# Side-chain changes in a minibinder against an Actinomycetes integrase

The target is an integrase from Actinomycetes, possibly a single domain of it.

Target sequence: MRRDIAAAGSAAVAKNGYVTAIDVLLGAGWVRPEKVEDWRRGRAPYLEQVIVASLPKIGAAMRVFRSWAESTGLRPSETVYVSWTRDRRQLRFSKPGDPNIERAYRTLIVE

Starting binder sequence: MSKEELFDELLRDAIEALRKQGFSDIVVIEKRIEDNVQIVDVRSNKGPYRVRIIVQGPPDQPGYDLHYFPIR

This is the structural model for those sequences.
Amino acid sequence: MRRDIAAAGSAAVAKNGYVTAIDVLLGAGWVRPEKVEDWRRGRAPYLEQVIVASLPKIGAAMRVFRSWAESTGLRPSETVYVSWTRDRRQLRFSKPGDPNIERAYRTLIVE
Amino acid sequence: MSKEELFDELLRDAIEALRKQGFSDIVVIEKRIEDNVQIVDVRSNKGPYRVRIIVQGPPDQPGYDLHYFPIR
Repeated sequence: MRRDIAAAGSAAVAKNGYVTAIDVLLGAGWVRPEKVEDWRRGRAPYLEQVIVASLPKIGAAMRVFRSWAESTGLRPSETVYVSWTRDRRQLRFSKPGDPNIERAYRTLIVE
Repeated sequence: MSKEELFDELLRDAIEALRKQGFSDIVVIEKRIEDNVQIVDVRSNKGPYRVRIIVQGPPDQPGYDLHYFPIR
């Protein structure tokens, strides 16, 4: 898990100059790109509905991601994901929509 | 709607999204457009930030990702 997350994070930073939690989930193979697009287009009510991993497993991966990010000296930053729809609503990650869980998902690591 | 009108609308939306995240007293200092990204430097109650408005989705249902991070 740690080596896979570090590899995915390094690749995303090299490519884009930043890495998101979504990049980690994609790199782990726990969500397909087309399912992320469904979520962006409002076809899924929250991202965790289309992730094929248990909530404890996702939580462990996010903790490893934060630990890896801290070891790199890169800076945490925040993002907001806005739907690809006319109403442009903020996309939700978790079923309850808890602000702390949502903010953790929206935290990205910037070069 | 023209590309310029879209970017102006999305800037207004993005500023409101920042307010929902606890930003206030937001003043746009500088902005530019590079392809599908509007880059905006702002001052705020939380200090200066660079905001990237990354336009995505179909033209009739555009959305965006809003990345923001502090600058000096």

All structures and binding effects here are computed rather than measured, so experiments might show otherwise.

## Helix 1, the loop and strand 4

The first mutant is E9L+D65P. In the starting binder, the initial working design, E9 on helix 1 forms a salt bridge with target R88, while D65 on strand 4 pairs with target R40 and rests against Y81. The mutant is predicted to bind far less avidly and is discarded. It has no reliably placed binding position. Losing both salt bridges could explain this, as could a proline distorting the strand.

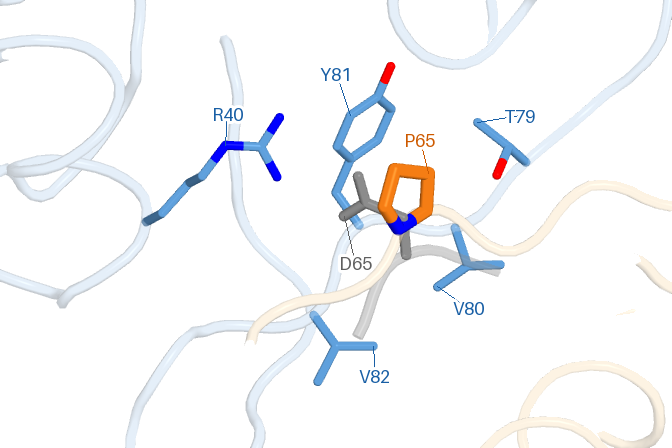
Binder change D65P beside target R40, V80, Y81 and V82, with the old side chain gray, the new one orange and target residues blue. Only one of the repeated predictions is pictured each time, with dashes for its possible hydrogen bonds; only those that persist from model to model count as bonds in the text.

Q61N alters a binder loop residue that only grazes target W84, T85 and R86. Of the two, mutant and working design, the better predicted binder is the mutant, which becomes the working design. N61 lies against target T85 and hydrogen-bonds to the R86 backbone, and binder P58 now meets target W84. The shorter amide may seat the loop more snugly.

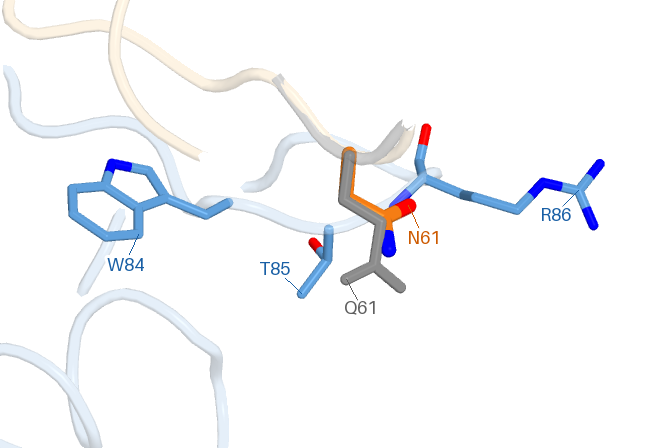
Q61N beside target W84, T85 and R86.

H67Q+F69M changes strand 4, where H67 contacts target Y18 and L108 and F69 brushes target S77. The pair seems, in the prediction, highly unfavorable to binding and is dropped. M69 reaches target V110, but Q67 only skims target Y18 and T79, and binder Q56 loses its hydrogen bond to target R40. Looser packing may contribute, though this mutant cannot separate the two changes.

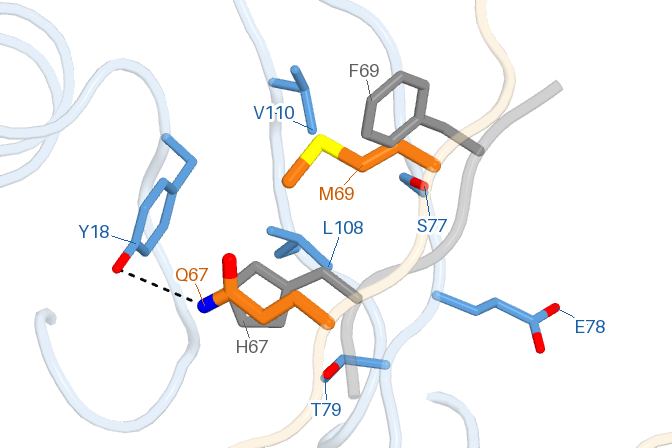
H67Q+F69M near target Y18, S77, T79, L108 and V110.

Q21E changes a helix 1 residue that sits against target V80 and hydrogen-bonds to R106. With it introduced, predicted affinity rises, and the change is kept. E21 retains the V80 contact and forms a salt bridge with target R106, which apparently outweighs the like charge of nearby target E78.

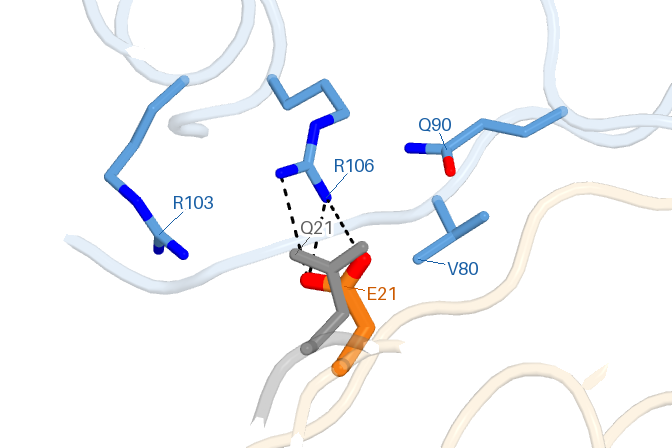
Q21E with target V80, Q90, R103 and R106.

In D13S+Y68H, the original D13 packs and pairs with target R88. Binder Y68 makes backbone hydrogen bonds to target S77 and E78, while its side chain hydrogen-bonds to E78 and covers E78 and T79. Judged against the working design, the pair confers greatly diminished predicted binding and is set aside. S13 scarcely reaches R88, and H68 keeps only the backbone bonds and E78 packing. The missing polar contacts are a likely cost.

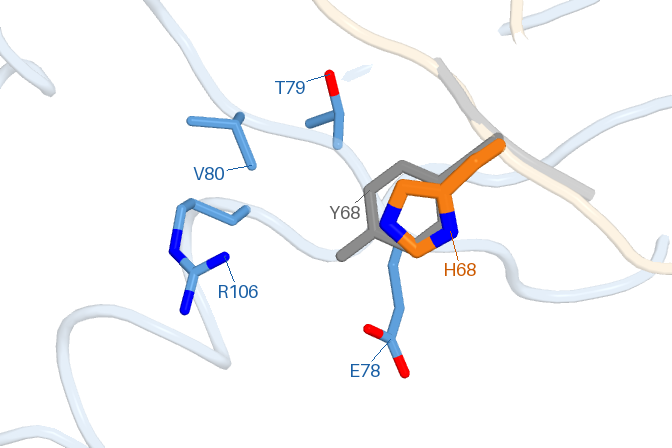
Y68H beside target E78, T79, V80 and R106.

## Strand 4 and the residues around it

F69M is next made alone, replacing a ring that now rests on target S77 and V110. The modelled complex seems more loosely bound, so F69 stays. M69 touches both residues and target R75 as well, while binder D13 loses its packing against target R88. The local contacts do not explain the decline, although a flexible chain may cost more to order than a ring.

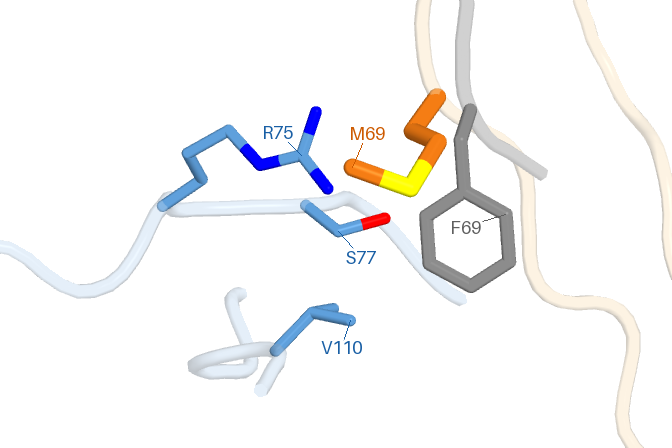
F69M among target R75, S77 and V110.

Y68H alone replaces the phenol that hydrogen-bonds to target E78 and lies across E78 and T79. This mutant is expected to bind less avidly than the working design and is not kept. H68 preserves the backbone bonds but gives up the side-chain hydrogen bond and the T79 contact, and binder P62 loses a backbone bond to target R88. The penalty is smaller than for D13S+Y68H, suggesting that D13S carries its own cost.

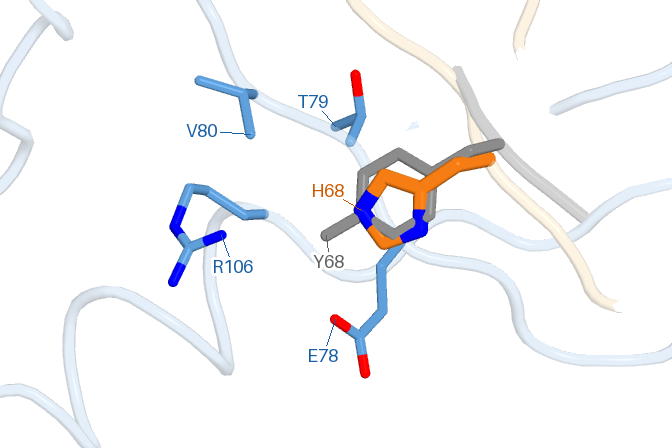
Y68H with target E78, T79, V80 and R106.

H67Q alone replaces the ring lying against target Y18 and L108. Between this mutant and the working design, the better predicted binder is by far the working design, which stands. Q67 still contacts both residues, and binder N61 gains a backbone bond to target R41. However, binder Q56 loses its hydrogen bonds to target R40 and W84, and binder P58 leaves W84, so the damage may be indirect.

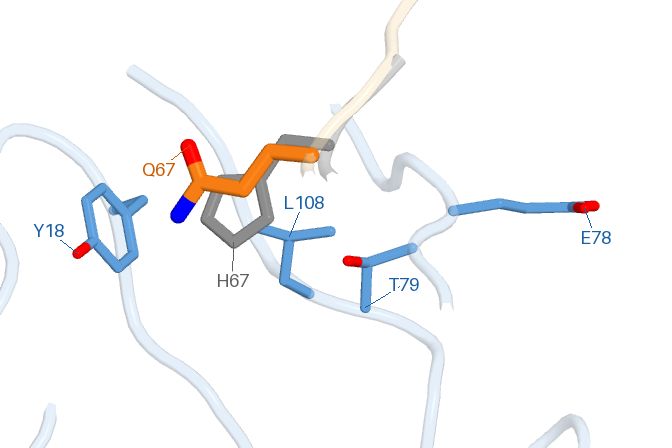
H67Q near target Y18, E78, T79 and L108.

A17V+I29L+H67Q combines that change, at the contact with target Y18 and L108, with changes in helix 1 and strand 1 at positions lacking any consistent target contact. The combination is predicted to favor binding, and all three changes enter the working design. V17 meets target V80, L29 makes no lasting contact, and Q67 keeps both partners. Binder Y68 gains a hydrogen bond to target R106, and binder F69 and P70 engage target R75. Since H67Q alone fares badly, one or both companions presumably compensate, through V80 packing or an adjustment within the binder.

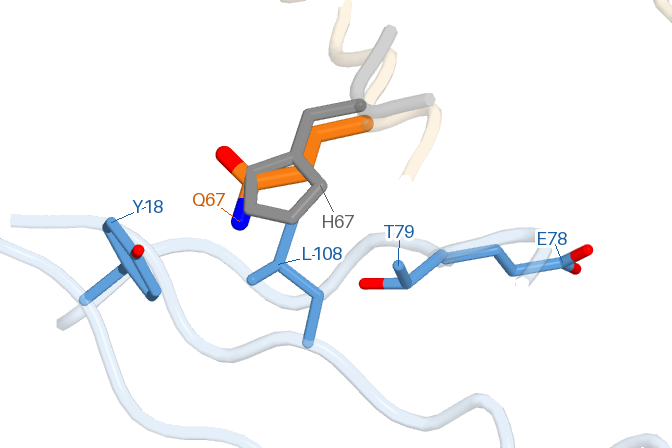
H67Q beside target Y18, E78, T79 and L108.

L66I changes a strand 4 residue that holds target V80 through both backbone hydrogen bonding and side-chain packing. With it, computed affinity falls sharply, and L66 is retained. I66 keeps the backbone pairing but loses the packing, and binder Q56 loses its bonds to target R40 and W84. Branching nearer the backbone probably gives a shape that cannot cover V80.

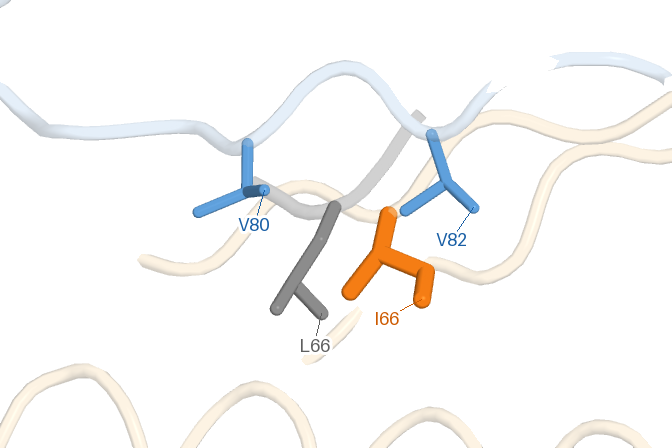
L66I beside target V80 and V82.

## Strand 3, the loop and the adjoining strand

I54W enlarges a strand 3 residue that is only just in contact with target Y18. Relative to the working design, it confers much weaker predicted binding and is dropped. W54 settles against Y18, but binder Q67 loses that contact, and binder Y68 loses hydrogen bonds to target E78 and R106. The bulky indole may gain its place by disturbing strand 4.

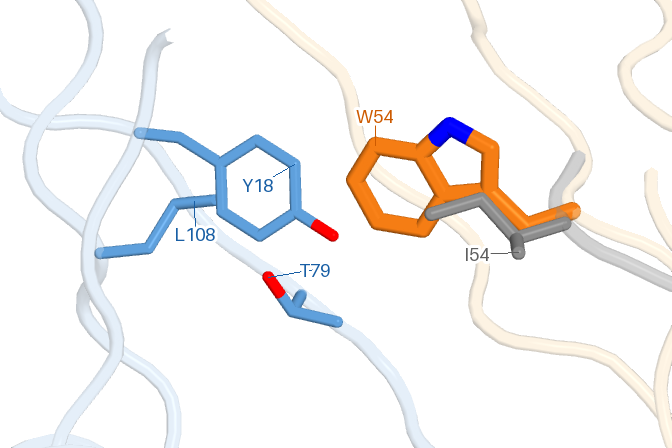
I54W near target Y18, T79 and L108.

D13N+G57K+D65F alters the acid paired with target R88, a loop glycine grazing target W84, and the acid that pairs with target R40 and rests on Y81. The modelled complex seems far more loosely bound, and none of the changes is kept. No dependable arrangement emerges from which to read new contacts. Removing two acids and adding a lysine plausibly suits this arginine-rich surface poorly.

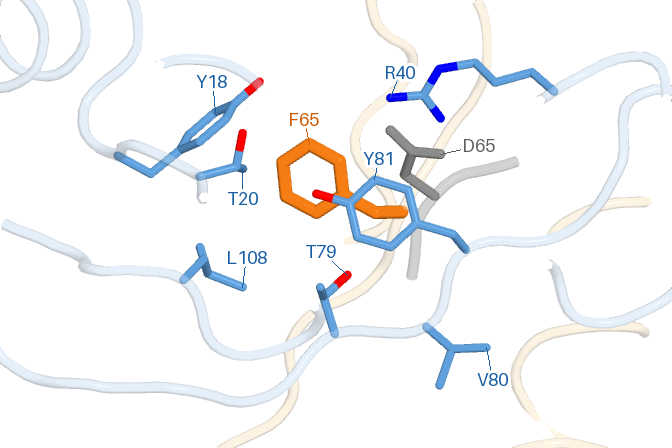
D65F with target Y18, R40, Y81 and L108.

In N61M+Y68H, the outgoing N61 contacts target T85 and the R86 backbone, and the Y68 side chain hydrogen-bonds to target E78 and R106. The mutant is predicted to bind more avidly and becomes the working design. M61 lies along target T85 and R86, while H68 holds target S77 and E78 through backbone bonds only. The earlier result for Y68H alone points toward methionine packing as the benefit, but the background has since changed and N61M is never isolated.

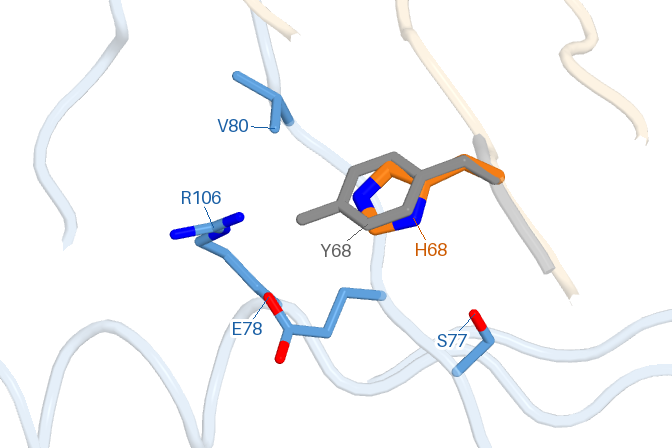
Y68H near target S77, E78, V80 and R106.

## The tip of strand 4 and the face of helix 1

H68F replaces the histidine whose backbone bonds to target S77 and E78. Of mutant and working design, the working design is the better predicted binder, so H68 remains. F68 keeps those bonds and adds packing on target E78 and V80, so lost contacts are not the explanation. A wholly nonpolar ring may be less suitable beside the charges of target E78 and R106.

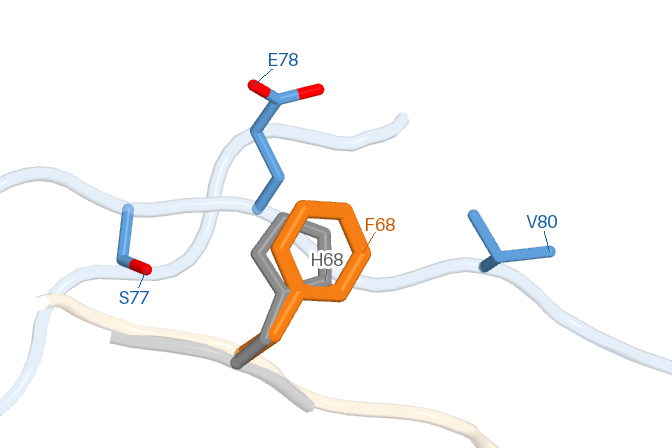
H68F beside target S77, E78 and V80.

E21Q+F69A changes the glutamate that pairs with target R106 and touches V80, along with the ring resting on target V110. In the prediction, this pair seems strongly unfavorable to binding, and it is discarded. Q21 only skims target E78 and V80, and A69 hardly reaches target S77. Binder D13 also loses its salt bridge to target R88, and binder P70 its bond to target R75. Both changes may contribute, and the first undoes an earlier predicted gain.

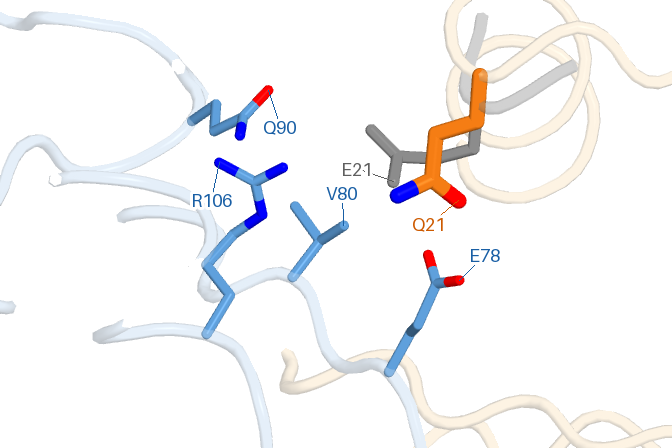
E21Q with target E78, V80, Q90 and R106.

In L10Y+P70L, the original L10 leans on target R88 and P70 makes a backbone hydrogen bond to target R75. With both changes introduced, predicted affinity drops steeply, and neither is kept. The new residues preserve those contacts, but binder Y64 loses its backbone pairing with target V82, and binder Q56 its hydrogen bond to target W84. One or both larger side chains may shift how the binder sits.

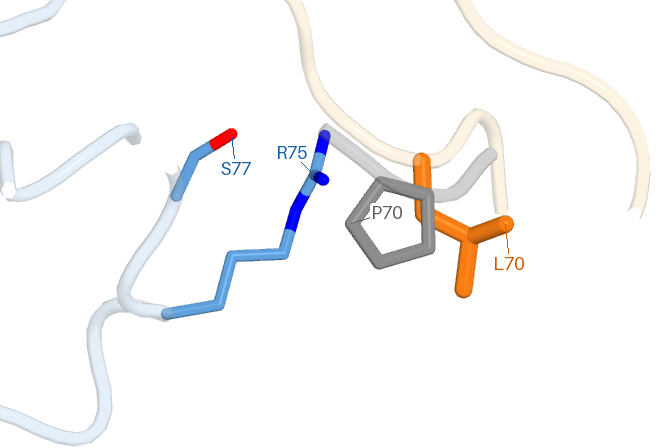
P70L beside target R75 and S77.

D13E+F69P lengthens the acid paired with target R88 and replaces the ring on target V110. Judged against the working design, it confers far poorer computed binding and is set aside. E13 maintains the salt bridge, whereas P69 merely brushes target S77 and binder P70 loses its bond to target R75. Proline in the strand is the likelier cause, though neither change is tested alone.

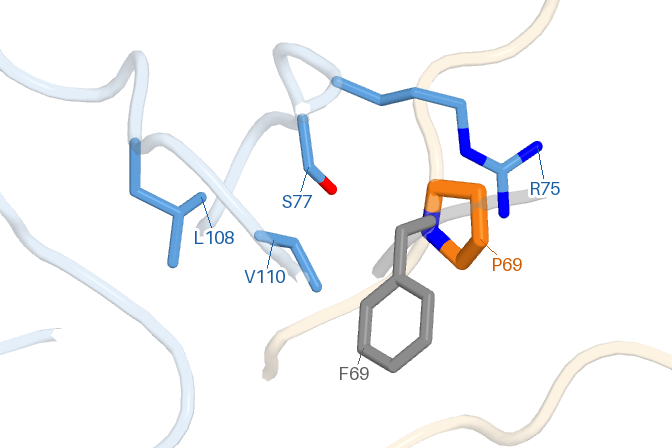
F69P among target R75, S77, L108 and V110.

F69V puts a smaller, branched side chain in place of the ring contacting target V110. The modelled complex seems about as tightly bound, and the working design keeps F69. V69 makes only glancing contact with target R75, S77, L108 and V110. Close packing on V110 thus appears dispensable, and the strand preference that valine shares with phenylalanine may matter more.

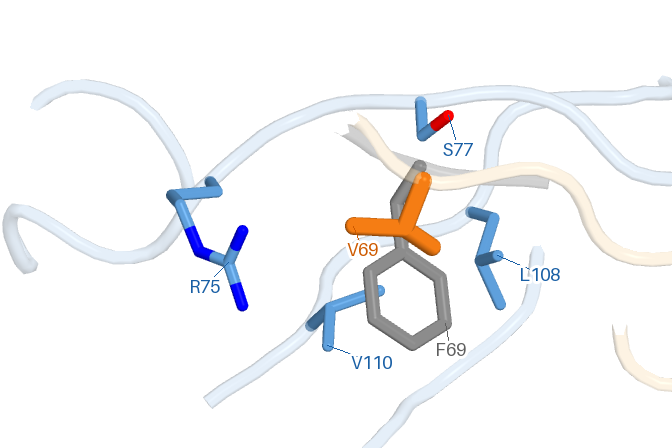
F69V among target R75, S77, L108 and V110.

## The whole interface

The best design carries A17V+Q21E+I29L+Q61M+H67Q+Y68H. It is predicted to bind far better than the starting binder, with a confidently modelled interface.

Final binder sequence: MSKEELFDELLRDAIEVLRKEGFSDIVVLEKRIEDNVQIVDVRSNKGPYRVRIIVQGPPDMPGYDLQHFPIR

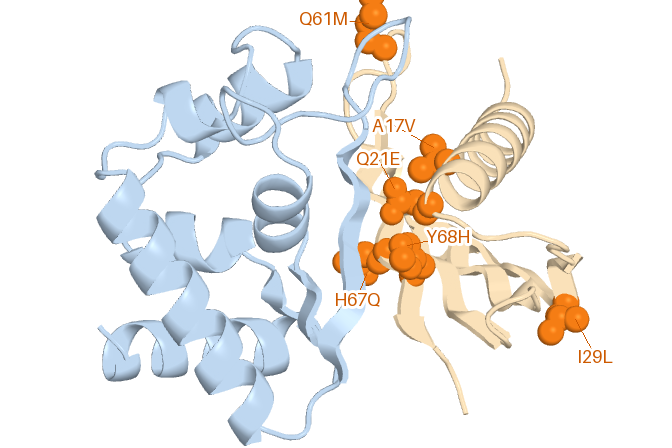
The whole final complex, with the target pale blue, the binder pale orange and side chains that differ from the start as orange spheres.

The predictions favor a binder whose strand 4 pairs with the target's strand, joining the backbones of binder positions 64, 66 and 68 to target V82, V80 and E78. Around that pairing they favor acids facing arginines: binder E9 and D13 at target R88, binder E21 at target R106, and binder D65 at target R40. Target V80 is covered by leucine at binder position 66, joined in the best design by valine at 17. Binder Q56 hydrogen-bonds to target R40 and W84, bonds that several poorly faring mutants lose.

Binder position 61 does well with a side chain that settles on target T85, whether asparagine or, alongside H68, methionine. Position 68 suits a ring with a polar group, and position 69 takes phenylalanine or valine. Q67 and H68 are favored only in combination with other changes. The predictions argue against removing the acids, introducing proline into strand 4, and placing isoleucine at 66, tryptophan at 54, phenylalanine at 68 or methionine at 69, even where the change adds a contact.